# Side-chain choices in a minibinder for beta-microseminoprotein

The surface this binder covers on beta-microseminoprotein, here from Euteleosteomorpha, is mostly hydrophobic. It comprises an N-terminal helix rich in leucine and alanine, the loop after it, and a neighboring patch of strands carrying aromatic side chains and a lysine. The binder is a 71-residue miniprotein with four helices.

Target sequence: MRSLALAVALGAMLPLIHAYCWMKEPIGDMKQCLYDKDGTWHAIGSSWRTSDCMDCGCNDNGAMDCCTAFGIPTNIPDDCMKEFDQKACKFNVFKKNDRSIPCHALGYSGK

Starting binder: SERELFRKGARLLKEYVRENADDPEVRRMAQELVEALENGDHNGFIEIAMKYSGMSAPELYQARSDLENNQ

Predicted complex (target, then binder):
Amino acid sequence: MRSLALAVALGAMLPLIHAYCWMKEPIGDMKQCLYDKDGTWHAIGSSWRTSDCMDCGCNDNGAMDCCTAFGIPTNIPDDCMKEFDQKACKFNVFKKNDRSIPCHALGYSGK
Amino acid sequence: SERELFRKGARLLKEYVRENADDPEVRRMAQELVEALENGDHNGFIEIAMKYSGMSAPELYQARSDLENNQ
């Protein structure tokens, strides 16, 4: 179930961390990694970018590690805003009154 | 500021929990979130947020940005 109300509340409380990362133990003697969220299988030694913007790798022992593929711009000028670009897996920063005018974030978190 | 945004999110969450207190899933979420915050478990907080909102990490950070942009 998707809840926009929860997403707004919890999103506002998210920590600005360097990256969100996790690791999954090998599945028995399997010679590949399973990315549970999309059901895709990946060979040992491979790396890939997921549809939810994670950069993942399948290690030689069959363990899988994933980290967010994007950084979060911080210290954005008051007349600017940020918006996530799902295809590029990154936040774009631009003027609130004219999306064609880019802005410089003063810092980044993650990636 | 990040602290102001966090406080606004906390107020919105308290209102959500209050309005939905009869739902056992909402009560479980509140317990999990409090534990993660008390332990400083940043990855845990993000995972709980994805679980109960049904949103991915980018979607949650976009929702954060939407709220931030309206300030």
């Amino acid at each position: 179930m998707r809840s926009l109300a929860l997403a707004v509340a919890l999103g506002a409380m998210l920590p600005l961390i360097h990256a969100y990362c996790w690791m999954k133990e090998p599945i028995g003697d399997m010679k590949q990694c399973l990315y549970d969220k999309d059901g895709t299988w990946h060979a040992i030694g491979s790396s890939w970018r997921t549809s939810d913007c994670m950069d993942c790798g399948c290690n030689d022992n069959g363990a899988m590690d994933c980290c967010t593929a994007f950084g979060i711009p911080t210290n954005i000028p008051d007349d600017c805003m940020k918006e996530f670009d799902q295809k590029a897996c990154k936040f774009n920063v631009f003027k609130k009154n004219d999306r064609s005018i880019p802005c410089h974030a003063l810092g980044y978190s993650g990636k | 500021s990040e602290r102001e945004l966090f406080r606004k999110g906390a107020r919105l969450l308290k209102e959500y929990v209050r309005e939905n207190a009869d739902d056992p899933e909402v009560r479980r979420m509140a317990q999990e979130l409090v534990e993660a915050l008390e332990n400083g478990d940043h990855n845990g907080f993000i995972e709980i947020a994805m679980k109960y909102s049904g949103m991915s990490a980018p979607e949650l950070y976009q929702a954060r940005s939407d709220l931030e942009n309206n300030q």

All structures and binding effects here are computational estimates and would have to be confirmed by experiment. Each variant is built on, and compared with, the current lead, which at first is the starting binder.

## 1. G54V

G54V ranks far worse, and no reliable complex is predicted. Binder G54 lies in the loop between helices 3 and 4, where its backbone hydrogen-bonds to target R2. Glycine can adopt backbone angles that β-branched valine cannot easily reach, so the substitution may distort this turn.

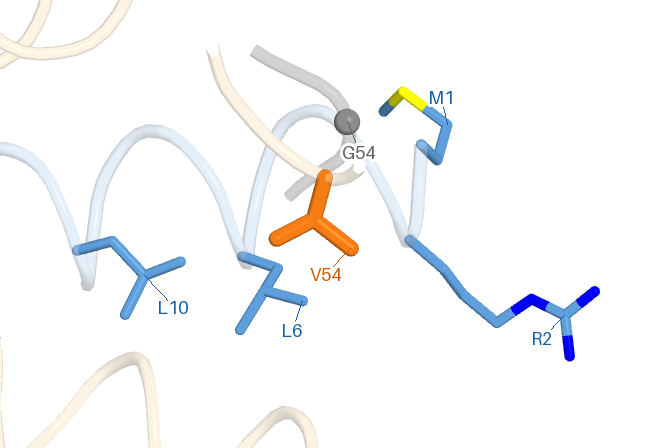
G54V near target M1, R2, L6 and L10, with the old side chain in gray, the new one in orange and target residues in blue. Only one of the repeated predictions is pictured each time, with dashes for its possible hydrogen bonds; the text follows the consensus of the predictions, so the two can differ.

## 2. R64L

R64L is predicted to be very damaging. From helix 4, binder R64 lies against target G11, A12 and L16 and hydrogen-bonds to the backbone of G11, A12 and L14. Arginine suits the end of a helix, where exposed carbonyls need donors. Leucine's side chain supplies none, which may be why the variant has no dependable binding mode.

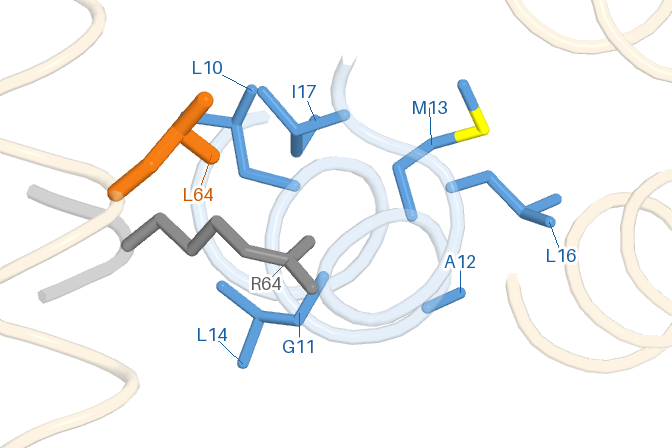
R64L beside target G11, A12, L14, L16 and their neighbors.

## 3. L13M/L60Q/L67W

L13M/L60Q/L67W ranks much worse, leaving the binder's placement uncertain. All three binder leucines touch the target helix in the current lead: L13 at L10 and M13, L60 at A7, and L67 at V8. A polar glutamine or bulky tryptophan could disturb that nonpolar fit, but the substitutions cannot be judged separately.

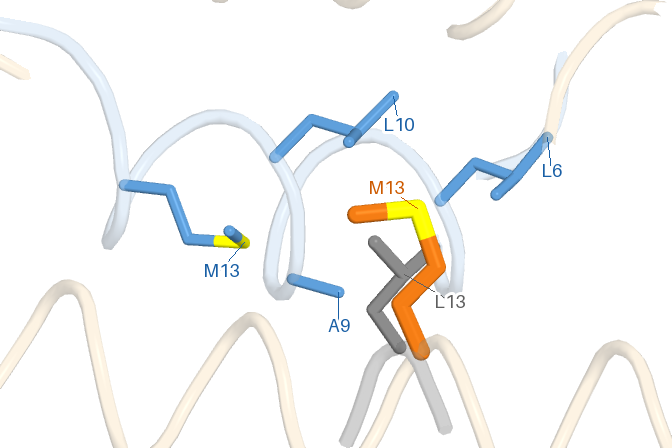
L13M near target L6, A9, L10 and M13, with the variant superimposed on the earlier design.

## 4. A49R

A49R is predicted to weaken binding sharply. Binder A49, in helix 3, rests its methyl group against target L10. A long, charged arginine probably finds neither room nor a polar partner there, though the modelled complex is too uncertain to show this.

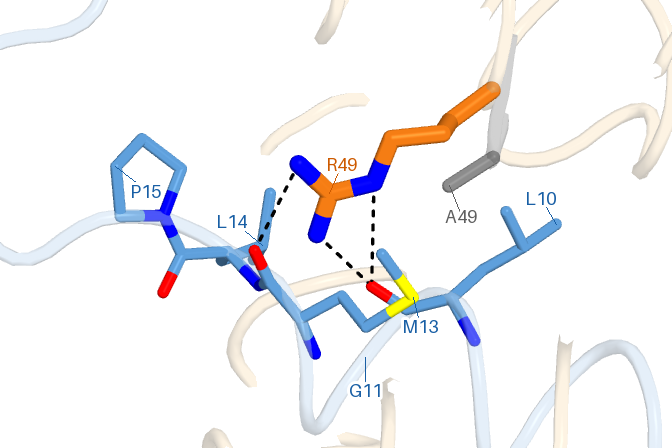
A49R beside target L10, G11, M13, L14 and P15.

## 5. Y61S

With Y61S, predicted binding diminishes greatly and no convincing complex emerges. Binder Y61, in helix 4, nestles among target L14, L16, F70, I72 and F91 and hydrogen-bonds to the P15 backbone. It thus links the target's loop to its hydrophobic patch. Serine keeps a hydroxyl but is probably too short to do either job.

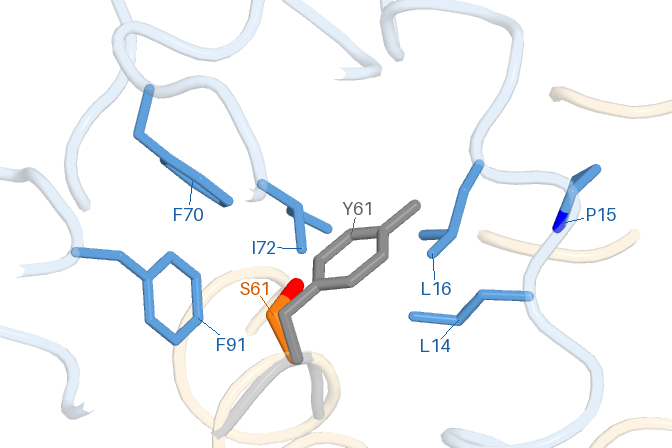
Y61S among target L14, P15, L16, F70, I72 and F91.

## 6. F45Q

F45Q ranks better and becomes the current lead. In helix 3 of the binder, F45 lies against target M13 and L14, whereas Q45 touches P15. Other binder residues adjust: L33 moves from target L10 to M13, I46 trades P15 for I17, L13 gains A9, and R64 loses its hydrogen bond to A12.

A flexible, polar side chain may let the binder settle more comfortably where the target helix ends. With both gains and losses, however, the contacts offer no single explanation.

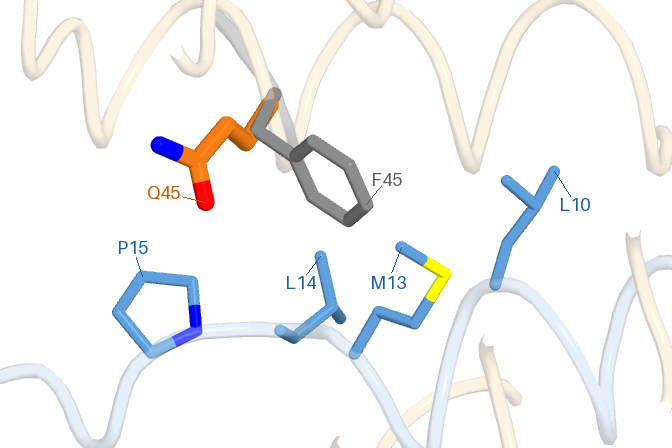
F45Q next to target L10, M13, L14 and P15.

## 7. N43Q

N43Q is predicted to be tolerated, with essentially no change, and is not carried forward. At this helix 3 position in the binder, both amides contact target Y20 and hydrogen-bond to the C21 backbone. The extra methylene appears to add nothing.

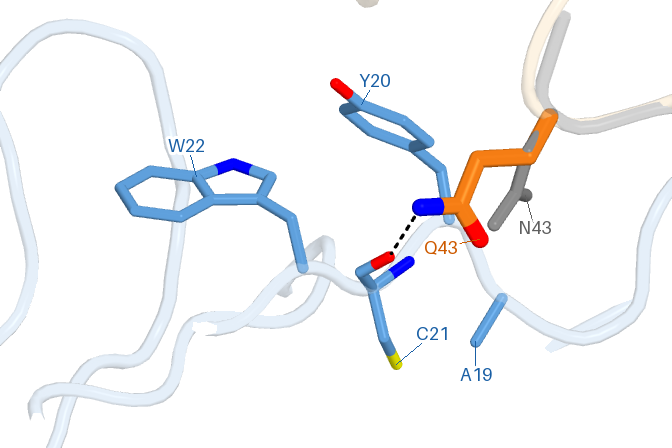
N43Q alongside target A19, Y20, C21 and W22.

## 8. V34R

V34R ranks far below the current lead, without a trustworthy docking arrangement. Binder V34, in helix 2, makes no consistent contact with the target, so the interface does not explain the result. Arginine may instead disrupt the binder's own helical packing.

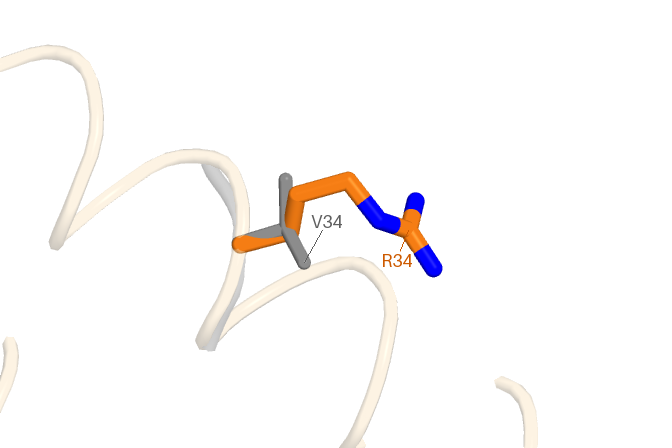
V34R, with no target residue close enough to be drawn.

## 9. R3E/A10E/L13F

R3E/A10E/L13F is predicted to strengthen binding, and all three helix 1 substitutions join F45Q in the current lead. Binder position 3 has no lasting target contact before or after. E10 touches target M13 as alanine did, presumably through its methylenes. F13 keeps the leucine's contacts with target L10 and M13 but gives up A9.

Elsewhere, binder Q45 gains a hydrogen bond to the target M13 backbone, and binder R64 shows one to that of L14. An aromatic ring is a plausible partner for leucine and methionine, but none of the substitutions can be credited alone.

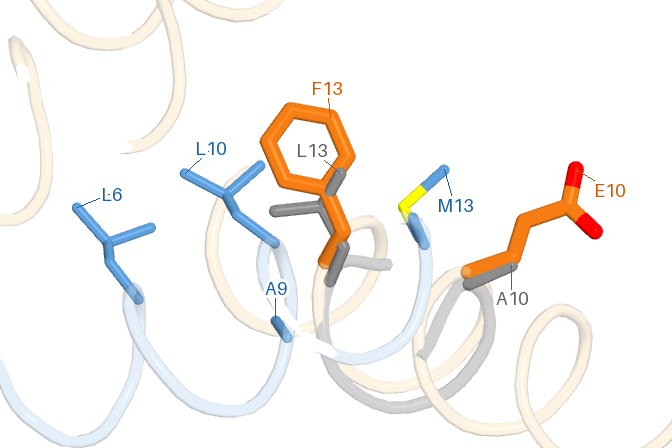
L13F and A10E near target L6, A9, L10 and M13.

## 10. L5F/L12F/F13I

L5F/L12F/F13I is predicted to diminish binding substantially. Along binder helix 1, F5 only grazes target A12, which leucine contacted well. F12 adds target A5 to the existing A9 contact, while I13 gains A9, keeps L10 and loses M13.

Farther away, binder S53 loses its backbone hydrogen bond to target S3 and its contact with L6, and binder M55 leaves target R2. Despite some gains by binder Y61 and R64, the reshaped helix 1 face may loosen the hold on the target's N-terminus.

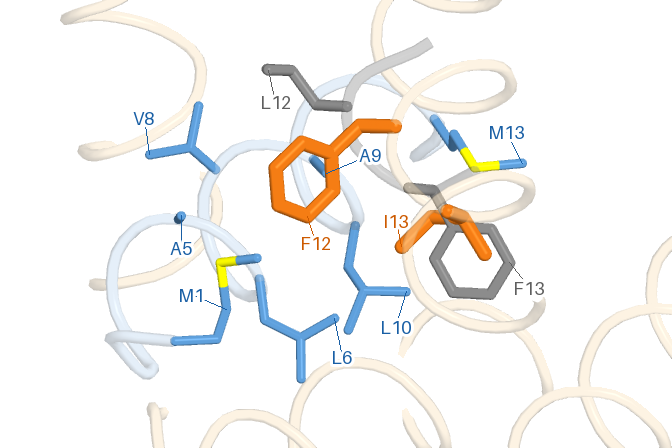
F13I and L12F along the target helix, including A5, A9, L10 and M13.

## 11. L67I

L67I ranks about level with the current lead, so leucine stays. In binder helix 4, isoleucine keeps the contact with target V8 and adds A12, while binder A63 loses target A7. Either aliphatic side chain seems to fit.

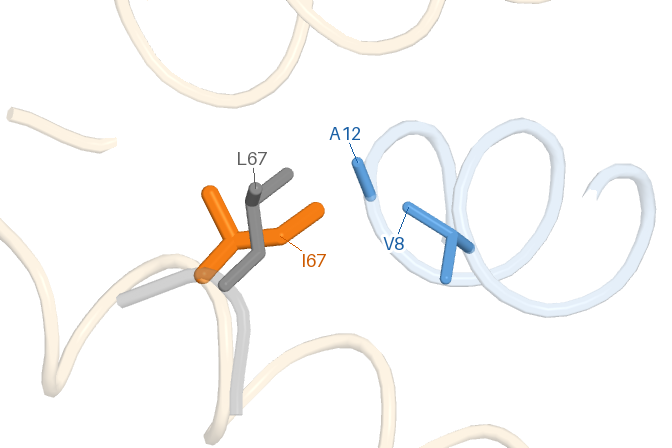
L67I next to target V8 and A12.

## 12. P58A

P58A is predicted to be advantageous and is carried forward. Near the start of binder helix 4, alanine contacts target F70 and F84 just as proline does. Binder S65 gains target F91, while binder Q62 loses a hydrogen bond to the target F84 backbone. Removing the rigid ring may let the helix sit better on the aromatic patch, though the contacts change too little to be sure.

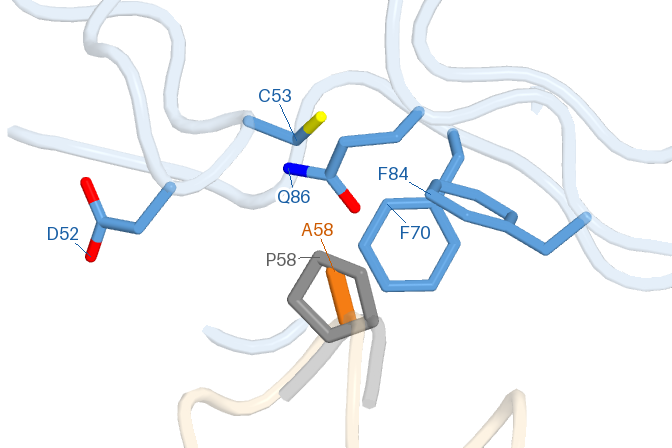
P58A near target D52, C53, F70, F84 and Q86.

## 13. L60R

L60R is predicted to be highly damaging, and the binder is no longer placed reliably. In the current lead, binder L60 sits against target A7 and L14. Arginine would bring a charge into this nonpolar space, probably at a high desolvation cost.

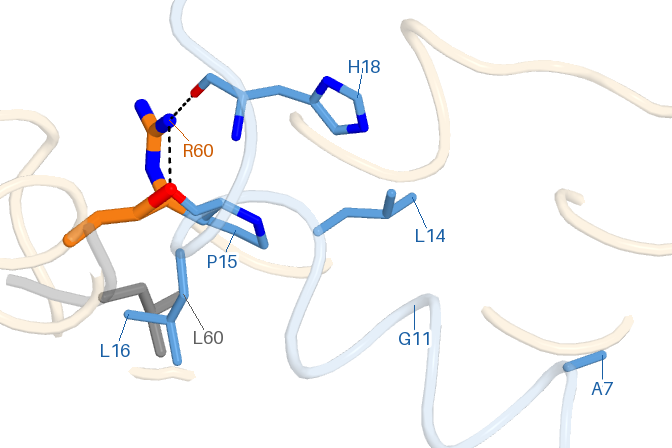
L60R beside target A7, G11, L14, P15, L16 and H18.

## 14. E59L

E59L ranks considerably worse and yields no well-defined complex. Binder E59, in helix 4, forms a salt bridge with target R2. Leucine cannot pair with that charge, so a tether on the target's N-terminus is probably lost.

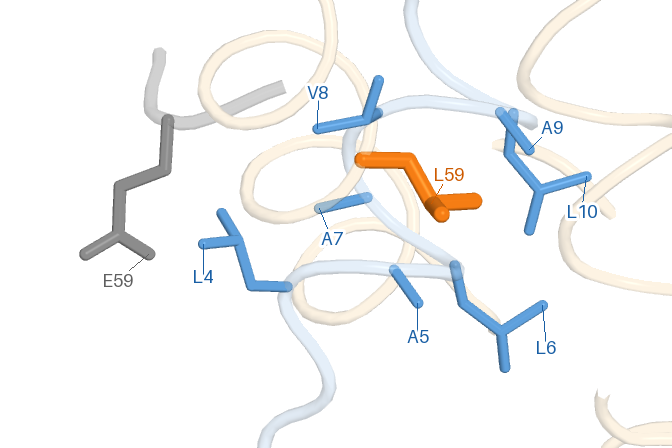
E59L near target L4 through L10, with the variant superimposed on the earlier design.

## 15. Y16F

Predicted binding weakens markedly with Y16F. In binder helix 1, phenylalanine keeps the tyrosine's contact with target L6 and adds M1, which binder E25 and V26 also reach. Meanwhile, binder Q45 loses its hydrogen bond to target M13, binder E2 leaves L16, and binder I46 trades L14 for L16.

The tyrosine hydroxyl has no evident target partner, so the size of the penalty is hard to explain. Removing it may shift how the target's N-terminal segment is seated.

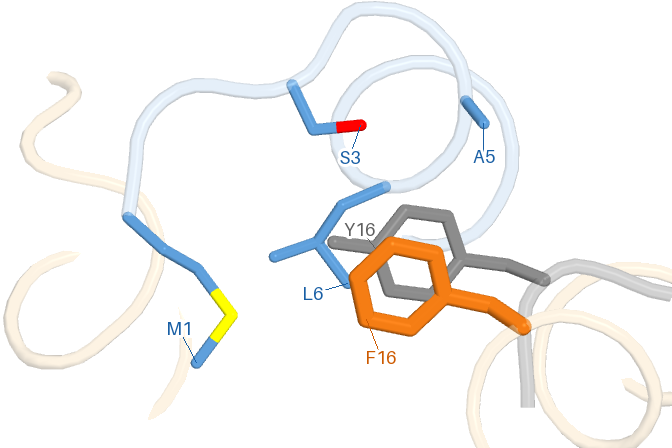
Y16F next to target M1, S3, A5 and L6.

## 16. G9M

G9M ranks far worse. Binder G9, in helix 1, just brushes target A9, A12 and M13, whereas methionine presses against V8, A9 and A12. New contacts also appear elsewhere, including binder H42 with target H18. However, binder E2, L5 and L12 lose target L16, A12 and A9, respectively. The added bulk probably props apart two helices that glycine lets approach closely.

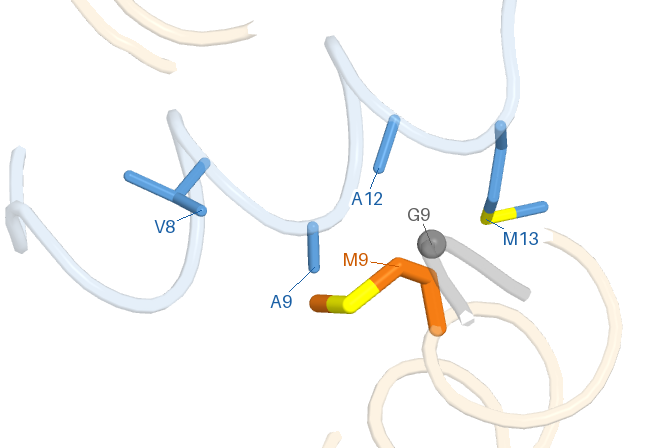
G9M facing target V8, A9, A12 and M13.

## 17. G9A/Y16A/L60A

G9A/Y16A/L60A is predicted to diminish binding severely, with no credible complex. It adds a methyl at binder position 9, close to the target helix, and trims away the side chains covering target L6 (binder Y16) and target A7 and L14 (binder L60). Crowding, lost packing or both could be responsible.

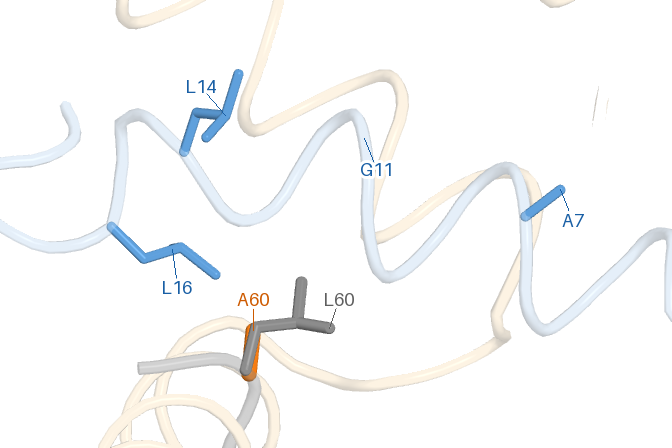
L60A near target A7, G11, L14 and L16.

## The overall best design

The best design carries R3E/A10E/L13F/F45Q/P58A. It ranks far better than the starting binder, and its interface is predicted with confidence.

Final binder: SEEELFRKGERLFKEYVRENADDPEVRRMAQELVEALENGDHNGQIEIAMKYSGMSAAELYQARSDLENNQ

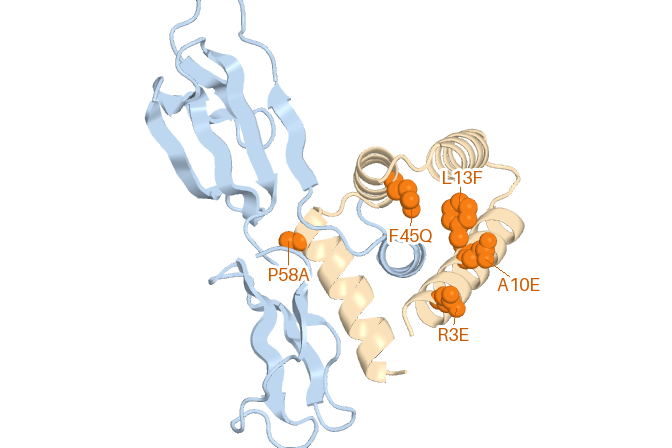
The whole final complex, with the target in pale blue, the binder in pale orange and side chains that differ from the start as orange spheres.

## What this target wants from a binder

The predictions favor a close, mostly nonpolar fit around the target's N-terminal helix. On the binder, that means small residues at G9 and A49, leucine at 60, and leucine or isoleucine at 67. Tyrosine is preferred to phenylalanine at 16, and F13 is favored as part of a set with E3 and E10.

On the target's aromatic patch, the models favor binder Y61 reaching in among the hydrophobic side chains, with alanine at 58. They also favor well-placed polar groups on the binder: R64 and Q45 for the backbone where the target helix ends, E59 for target R2, and either amide at 43 for the target C21 backbone. Glycine is preferred to valine in the binder's loop at 54.

The predictions argue against arginine at nonpolar binder positions 34, 49 and 60, added bulk at 9, and leucine in place of the charged partners at 59 and 64. New hydrophobic contacts are no guarantee of better predicted binding, particularly when established ones are lost in exchange.